# Editing an antibody Fv against a DUF2922 domain-containing protein

The target was a DUF2922 domain-containing protein from Natronincola peptidivorans.

Target sequence: MNRRLRLLFKTTEGRTVALNIADPKDNLEVSEVQQAMQIILDENAVQTSYGELDEIHSAYIIETTTDTLIEAV

Starting Fv: VH: QVQLQQSGAEVKKPGESLKISCEASGYKGTDLRIGWVRQMPGKGLEWMGIIYMEDSETRYSPPFQGQVTITADRSITTAYLEWSSLKASDTAMYYCARVRKFMGSLQLDPWGQGTLVTVSS VL: DIQMTQSPDSLAVSLGERATINCESSQTLYNSKYKSNFLAWYQQKPGQPPKLLISWASVRKSGVPDRFSGSGSGTSFTLTISSLQAEDVAVYYCQQSLELPLTFGQGTRLEIK

The two are predicted to dock like this:
């Protein structure tokens, strides 16, 4: 099972950068994600090569499944 | 972080022109958005309009369309609010604020300190 | 344009008691793409510019005390101060953040009883 929460921010240089969070809890509420992104932005806790985080762009869950065609022994 | 510094208080007579300023500092990007808000004495907040600093596109709230002009000078990261002929009813506090876009939500943060404009005969 | 109406126009509350301010919009502020209500709350203390308190109806900006909370959905929203402090004396404004032109409620003046 591979689930990631992808948080997208816009930087002061106008670029979009992503923070990925592994194994997010089930049943995340949008407000919880928004609150976390607000804190990350306001604390200026993340350095990027494209300037500081400046705006909250979007967030989404990425789910990946693997269908094994050949089993190992 | 972005800071907004407005020009000082003005005392004017009806019919005079006026241009007040809002200088942004601490912003390094290209897509700064500045809004203007009027607050008449003892009254609430009224949205006047916005300028997109990147291309100088403006959008006015209908009561202010044709009543004021919002302009910008990108070289000094400054927005302006201008009257060609002031009226006594223009007496108010004028704020600028940065318009930030958070997942499509338009929010005003930070605000300038305000410019008091007094128009009396 | 989206009209915003606050109630009451003024409110007096004893220190340590709960203050409740209501805001209604002429149309829904729910954005289905982001599954959020696009409503902001501002505080304006005497002689100061407004300060952003809450975004998306319920999300506090950093540095805002947790006694401030926002709730509501669609067209009806509430700002609550759970235990009023002296420094909370201010005028409070709601603002729809969904579309231009932005619009504000008329303001609610909060005083100590």
């Amino acid at each position: 099972m591979n689930r990631r929460l992808r948080l997208l921010f816009k930087t002061t240089e106008g670029r979009t950068v992503a923070l990925n969070i592994a194994d997010p809890k089930d049943n995340l509420e949008v407000s919880e994600v928004q609150q976390a992104m607000q804190i990350i932005l306001d604390e200026n806790a993340v350095q990027t090569s494209y300037g500081e985080l400046d705006e909250i762009h979007s967030a989404y869950i990425i789910e990946t499944t693997t269908d094994t065609l050949i089993e190992a022994v | 972080q972005v800071q907004l510094q407005q020009s000082g208080a003005e005392v004017k007579k009806p019919g005079e022109s006026l241009k007040i300023s809002c200088e942004a500092s601490g912003y390094k990007g290209t897509d700064l958005r500045i809004g203007w808000v009027r607050q008449m004495p003892g009254k609430g907040l009224e949205w006047m309009g916005i300028i997109y600093m990147e291309d100088s596109e403006t959008r006015y709230s209908p009561p202010f369309q044709g009543q004021v002009t919002i302009t910008a000078d990108r070289s000094i990261t400054t927005a302006y609010l201008e009257w060609s002929s002031l009226k006594a009813s223009d007496t108010a506090m004028y704020y600028c604020a940065r318009v930030r876009k958070f997942m499509g939500s338009l929010q005003l943060d930070p605000w300038g300190q305000g410019t008091l404009v007094t128009v009396s005969s | 344009d989206i009209q915003m109406t606050q109630s009451p126009d003024s409110l007096a509350v004893s220190l340590g008691e709960r203050a409740t301010i209501n805001c209604e919009s002429s149309q829904t502020l729910y954005n289905s793409k982001y599954k959020s209500n696009f409503l902001a709350w501002y505080q304006q203390k005497p002689g100061q510019p407004p300060k952003l308190l809450i975004s998306w109806a319920s999300v506090r900006k950093s540095g805002v005390p947790d006694r401030f909370s926002g709730s509501g959905s669609g067209t009806s929203f509430t700002l609550t101060i759970s235990s009023l402090q002296a420094e909370d004396v201010a005028v409070y404004y709601c603002q729809q953040s969904l579309e231009l032109p932005l619009t504000f409620g008329q303001g609610t003046r909060l005083e100590i009883k």

All structures here came from computer models, and every effect on binding was predicted from those models rather than measured.

## Step 1: F to D at position H:102 and K to R at position L:61

Together, these edits were predicted to boost binding, and the result became the parent for the next step. (H: and L: mark the antibody's heavy and light chains, each numbered sequentially; unprefixed residues are the target's.)

In CDR-H3, H:F102 had rested against L41, E55 and I56. The smaller aspartate stayed against I56 and hydrogen-bonded to its backbone. In CDR-L2, L:K61 had formed a salt bridge with D42, whereas arginine lay along Q38 and hydrogen-bonded to it.

Nearby, H:R98 settled against E55 and an unfavorable approach between H:D31 and E55 disappeared, although H:R100 lost its salt bridge to D54 and L:W56 left I56. The new hydrogen bonds may have outweighed the losses, but neither edit could be credited alone.

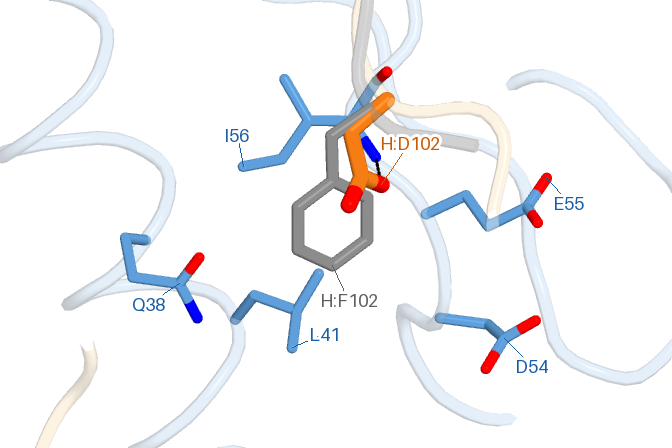
F to D at position H:102, with the old side chain in gray, the new one in orange and target residues Q38, L41, D54, E55 and I56 in blue. Dashes in these pictures mark polar contacts in a single prediction; the text follows the consensus of the predictions, so the two can differ.

## Step 2: R to H at positions H:33 and H:98

Predicted affinity fell, so the parent stayed. H:R33 had formed a salt bridge with E55, and H:R98 had bridged both D54 and E55. Neither histidine held a lasting contact with the target. CDR-H1 also lost its hold on T12, though H:Y27 gained a hydrogen bond to D54. Histidine is shorter than arginine and mostly uncharged at neutral pH, which probably made it a poor partner for this acidic pair.

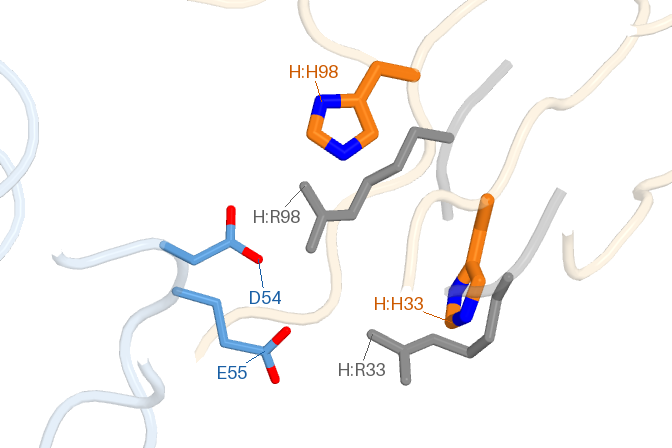
R to H at positions H:33 and H:98, shown with target residues D54 and E55.

## Step 3: S to N at position L:36

This edit was predicted to diminish binding sharply and was dropped. L:S36, in CDR-L1, had hydrogen-bonded to Q34 on the target's helix, and asparagine did the same. L:V59 lost touch with S31, while L:W56 regained I56. The larger side chain may have fitted awkwardly, but these small shifts did not account for so large a fall.

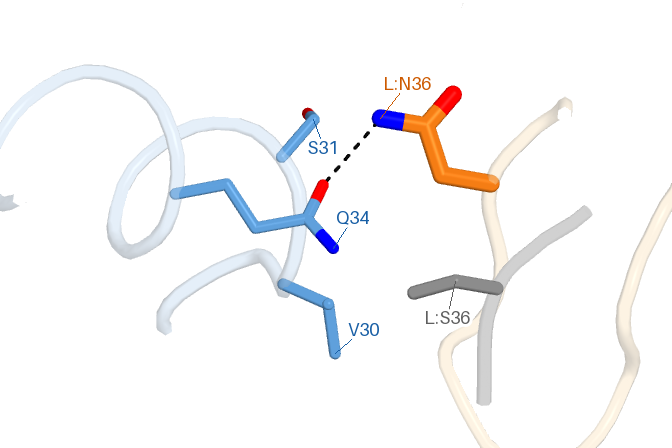
S to N at position L:36, shown with target residues V30, S31 and Q34.

## Step 4: G to T at position H:29

Predicted affinity rose, and this design became the parent. H:G29, in CDR-H1, had made a backbone-to-backbone hydrogen bond with T12 in a target loop. Threonine bonded to the T12 backbone through its side chain instead, while neighboring H:K28 lost its own backbone bond there. Threonine offers a hydroxyl and allows fewer backbone shapes than glycine, so it may have both anchored and steadied the loop.

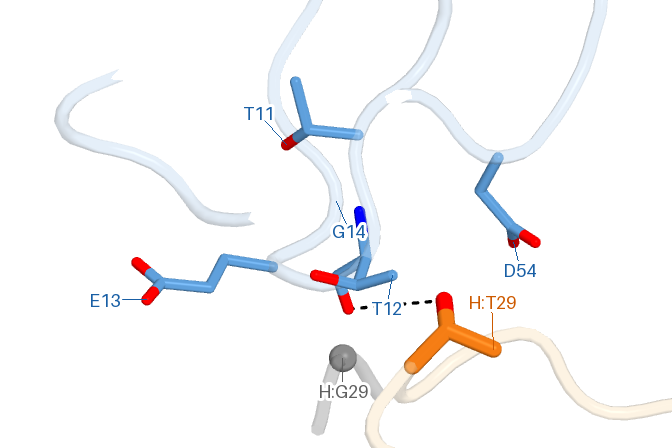
G to T at position H:29, shown with target residues T11, T12, E13, G14 and D54.

## Step 5: T to A at position H:29 and D to M at position H:102

The pair lowered predicted affinity, and neither edit was kept. Lacking a hydroxyl, H:A29 returned to a backbone bond with T12 and touched E13, as did H:K28. H:M102 gave up the aspartate's bond to the I56 backbone and lay against L41, E55 and I56, much as phenylalanine had. H:R100 recovered its salt bridge to D54, but L:R61 lost its hydrogen bond to Q38.

Much of the starting arrangement had returned. That suggested the polar side chains suited these sites better, though their separate shares were unknown.

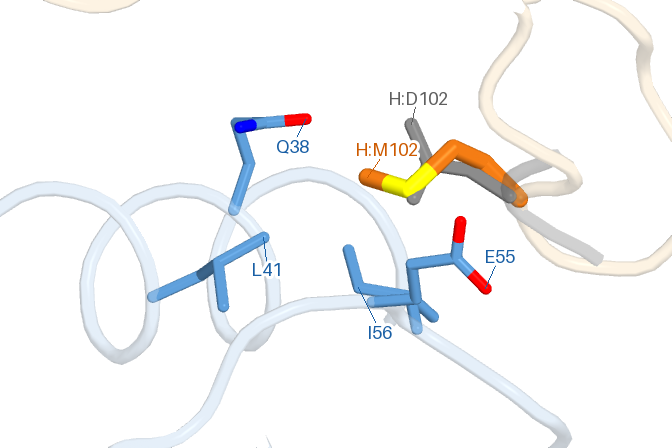
D to M at position H:102, shown with target residues Q38, L41, E55 and I56.

## Step 6: S to N at position L:36

On the parent carrying H:T29, this edit again brought a steep fall in predicted affinity and was discarded. Asparagine kept serine's hydrogen bond to Q34 and also pressed against that residue, while L:S62 gained a backbone bond to D42. The contacts did not explain the loss, but the same result in two backgrounds argued against asparagine here.

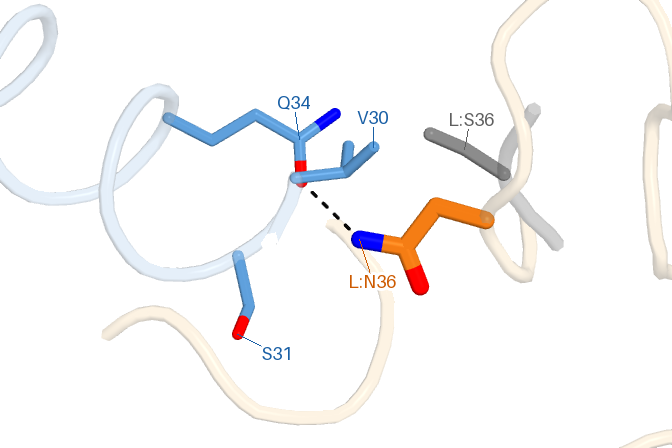
S to N at position L:36, shown with target residues V30, S31 and Q34.

## Step 7: R to H at position L:60

Histidine was predicted to diminish binding, leaving the parent in place. L:R60, in CDR-L2, had bonded to Q35 through its backbone, and histidine preserved that bond. The changes lay elsewhere: H:T29 lost its bond to the T12 backbone, H:K28 regained one, H:Q1 reached E52 and L:W56 returned to I56. Any penalty may have been indirect, since the local contact gave no reason for it.

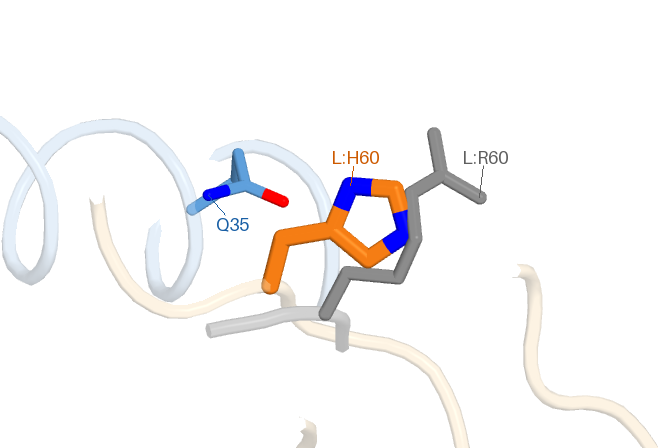
R to H at position L:60, shown with target residue Q35.

## Step 8: R to N at position L:60

Predicted affinity was essentially unchanged, and the parent kept its arginine. The backbone hydrogen bond moved from Q35 to Q38, about one turn along the helix. Because this position bound through its main chain, arginine's charge appeared dispensable, although the histidine result showed that the choice of side chain could still matter.

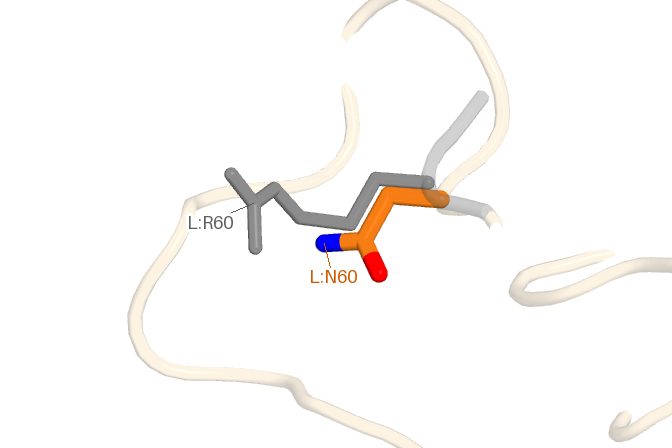
R to N at position L:60, with no target residue near enough to be drawn.

## Step 9: T to R at position H:30 and D to L at position H:31

These CDR-H1 edits were predicted to boost binding and gave a new parent. H:T30 had made no lasting contact, but arginine lay against E13 and formed a backbone-to-backbone bond with T12. H:D31 had formed a salt bridge with K10, which leucine exchanged for close packing against K10, D54 and E55. H:T29 switched its hydrogen bond from the T12 backbone to D54, and H:M103 came to rest against Q34.

Charged side chains have carbon-rich stems that a leucine can cover. The pair also made the loop more positive beside a largely acidic surface. Either effect could have helped, and the edits were not tested apart.

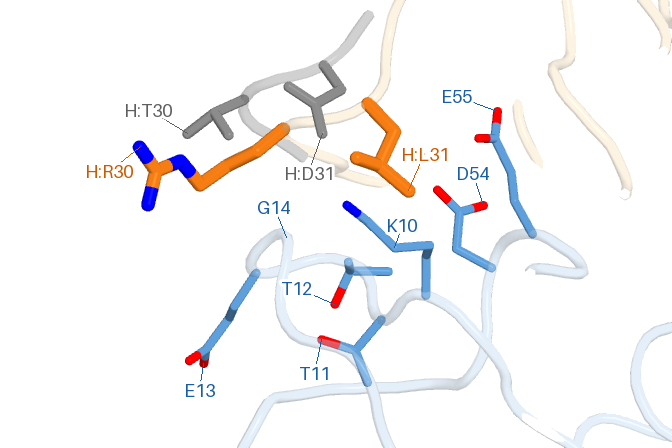
T to R at position H:30 and D to L at position H:31, shown with target residues K10, T11, T12, E13, G14, D54 and E55.

## Step 10: R to L at position H:98 and M to Q at position H:103

Predicted affinity plunged, and both edits were rejected. Leucine lost the salt bridges from H:R98 to D54 and E55 and found nothing stable in their place. H:M103 had nestled against Q34, I56 and S58. Glutamine kept the packing and backbone bond with I56 and hydrogen-bonded to Q34, but left S58. H:L31 also slipped away from K10 and D54. Losing the charge pairing was a likely cause, possibly compounded by poorer packing.

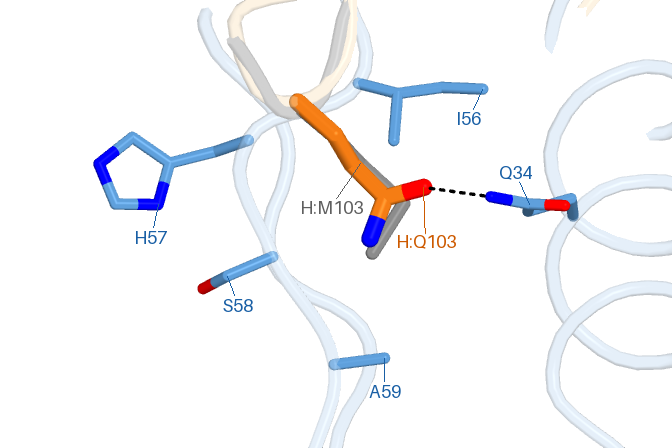
M to Q at position H:103, shown with target residues Q34, I56, H57, S58 and A59.

## Step 11: L to M at position H:31 and K to P at position H:101

This combination was predicted to diminish binding and was not carried forward. Methionine kept leucine's contacts with K10, D54 and E55 and extended to G14. H:K101 had hydrogen-bonded to E55 through its backbone, but proline, which has no backbone NH to donate, merely leaned against it.

H:R100 also lost its bond to the D54 backbone and moved against E55, while L:R61 gained a salt bridge to D42. Disturbed CDR-H3 hydrogen bonding or the loss of lysine's charge could have been responsible, though methionine could not be ruled out.

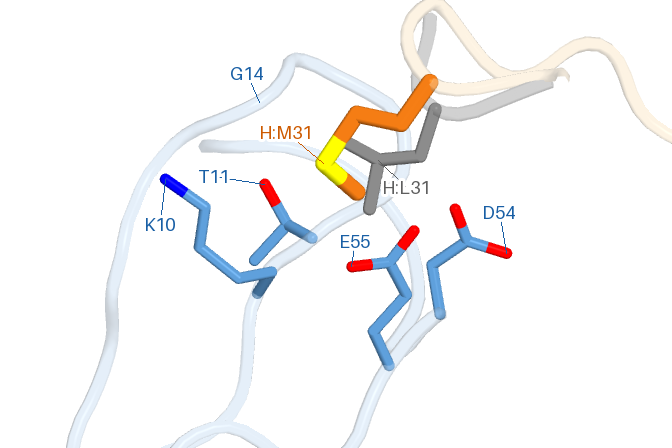
L to M at position H:31, shown with target residues K10, T11, G14, D54 and E55.

## Step 12: R to Y at position H:98

With tyrosine, predicted affinity fell, and the parent was retained. The salt bridges to D54 and E55 gave way to a hydrogen bond with E55, and L:R60 picked up a backbone bond to Q35. This single edit isolated H:98, and it suggested that a neutral donor could not replace a positive charge reaching both carboxylates.

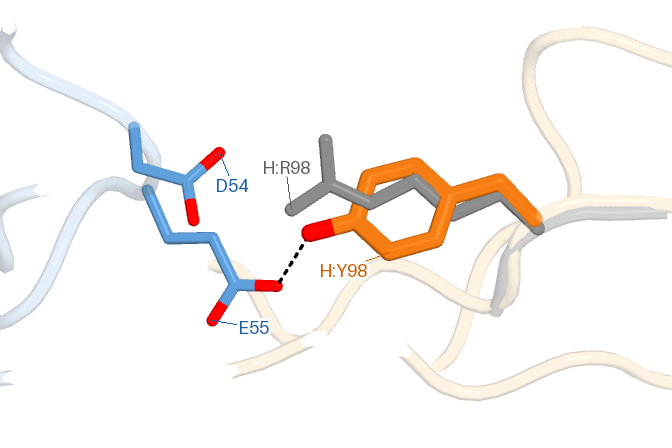
R to Y at position H:98, shown with target residues D54 and E55.

## Step 13: R to E at position H:98

Glutamate was also predicted to diminish binding and was set aside. It put a negative charge close to D54 and E55, where arginine had formed salt bridges. H:R100 formed a salt bridge with D54, perhaps cushioning the loss. Every replacement at H:98 had removed the pairing with the acidic residues, which was probably their shared weakness.

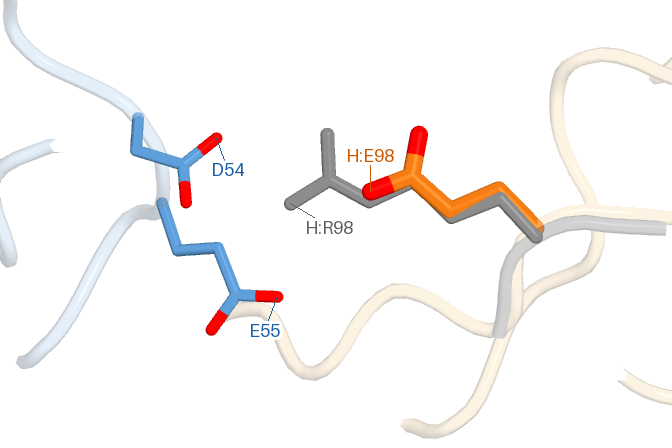
R to E at position H:98, shown with target residues D54 and E55.

## Step 14: L to D at position H:31 and K to L at position H:101

Predicted affinity declined, so the parent stood. Aspartate restored the salt bridge to K10 but gave up leucine's packing against K10, D54 and E55. H:L101 preserved lysine's backbone bond to E55. H:T29 shifted its packing from T12 to D54, H:M103 left Q34, and L:R60 gained a backbone bond to Q35.

Both edits made the antibody more negative near an acidic patch, which may have mattered alongside the lost packing. Their effects could not be separated.

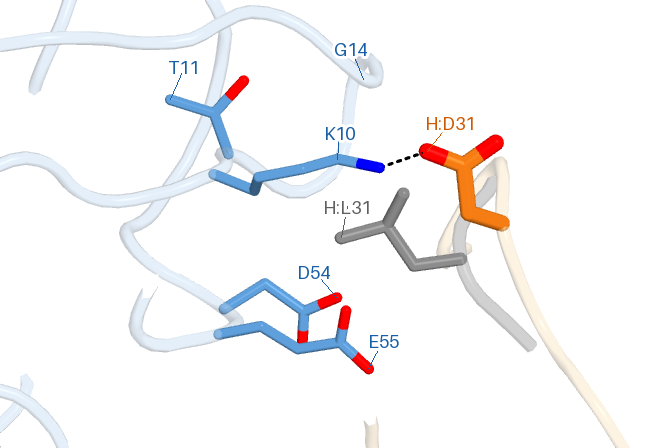
L to D at position H:31, shown with target residues K10, T11, G14, D54 and E55.

## Step 15: V to T at position H:99

The edit left predicted affinity about where it was and was not adopted. H:V99, in CDR-H3, had only grazed E55, and the similarly shaped threonine did likewise. Its hydroxyl found no target partner, consistent with a position at the margin of the interface.

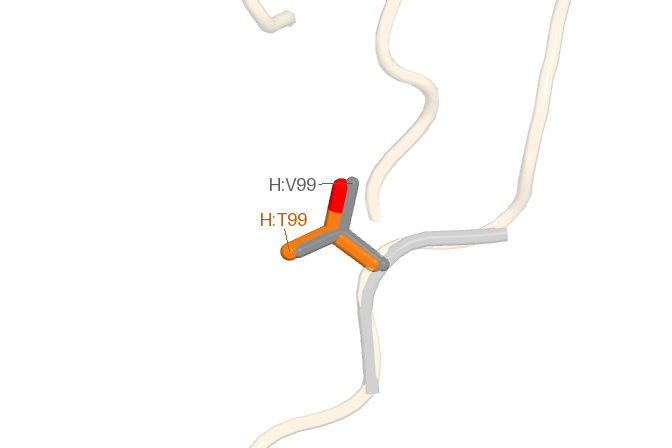
V to T at position H:99, with no target residue near enough to be drawn.

## The final design

The best design was the parent from step 9. It carried G to T at position H:29, T to R at position H:30, D to L at position H:31, F to D at position H:102 and K to R at position L:61. Its predicted binding was far stronger than the starting Fv's, and its interface was modelled with confidence.

Final Fv: VH: QVQLQQSGAEVKKPGESLKISCEASGYKTRLLRIGWVRQMPGKGLEWMGIIYMEDSETRYSPPFQGQVTITADRSITTAYLEWSSLKASDTAMYYCARVRKDMGSLQLDPWGQGTLVTVSS VL: DIQMTQSPDSLAVSLGERATINCESSQTLYNSKYKSNFLAWYQQKPGQPPKLLISWASVRRSGVPDRFSGSGSGTSFTLTISSLQAEDVAVYYCQQSLELPLTFGQGTRLEIK

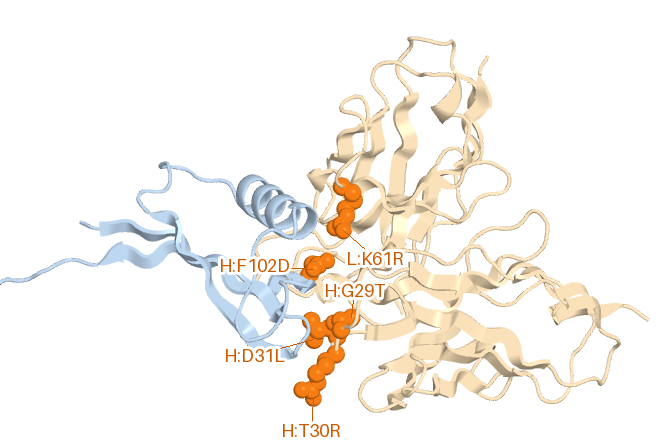
The whole final complex, with the target in pale blue, the antibody in pale orange and the side chains that differ from the start as orange spheres.

## What this target wants from a binder

The predictions favored positive charge facing D54 and E55. Arginine at H:98 had the clearest support, and H:R33 also paired with E55. Around that patch, they favored a small hydrogen-bonding threonine at H:29 and, as a pair, arginine at H:30 against E13 with a nonpolar leucine at H:31 across K10, D54 and E55.

Along the strand from D54 to S58, the favored design relied on hydrogen bonds involving the backbone, made by H:R100, H:K101, H:D102 and H:M103, with methionine adding nonpolar packing. Aspartate at H:102 featured in better designs than phenylalanine or methionine did, though always alongside another edit.

On the helix, the preferred light chain offered a small serine at L:36 to Q34 and a long hydrogen-bond donor, L:R61, to Q38. L:W56 and L:V59 supplied packing around Q34, and L:S62 bonded to D42, though those three were never varied.

The predictions argued against asparagine at L:36, histidine at L:60 and neutral or acidic residues at H:98. Less certainly, they disfavored glutamine at H:103, aspartate at H:31 and removing the lysine at H:101. Asparagine at L:60 and threonine at H:99 were tolerated, with no predicted gain.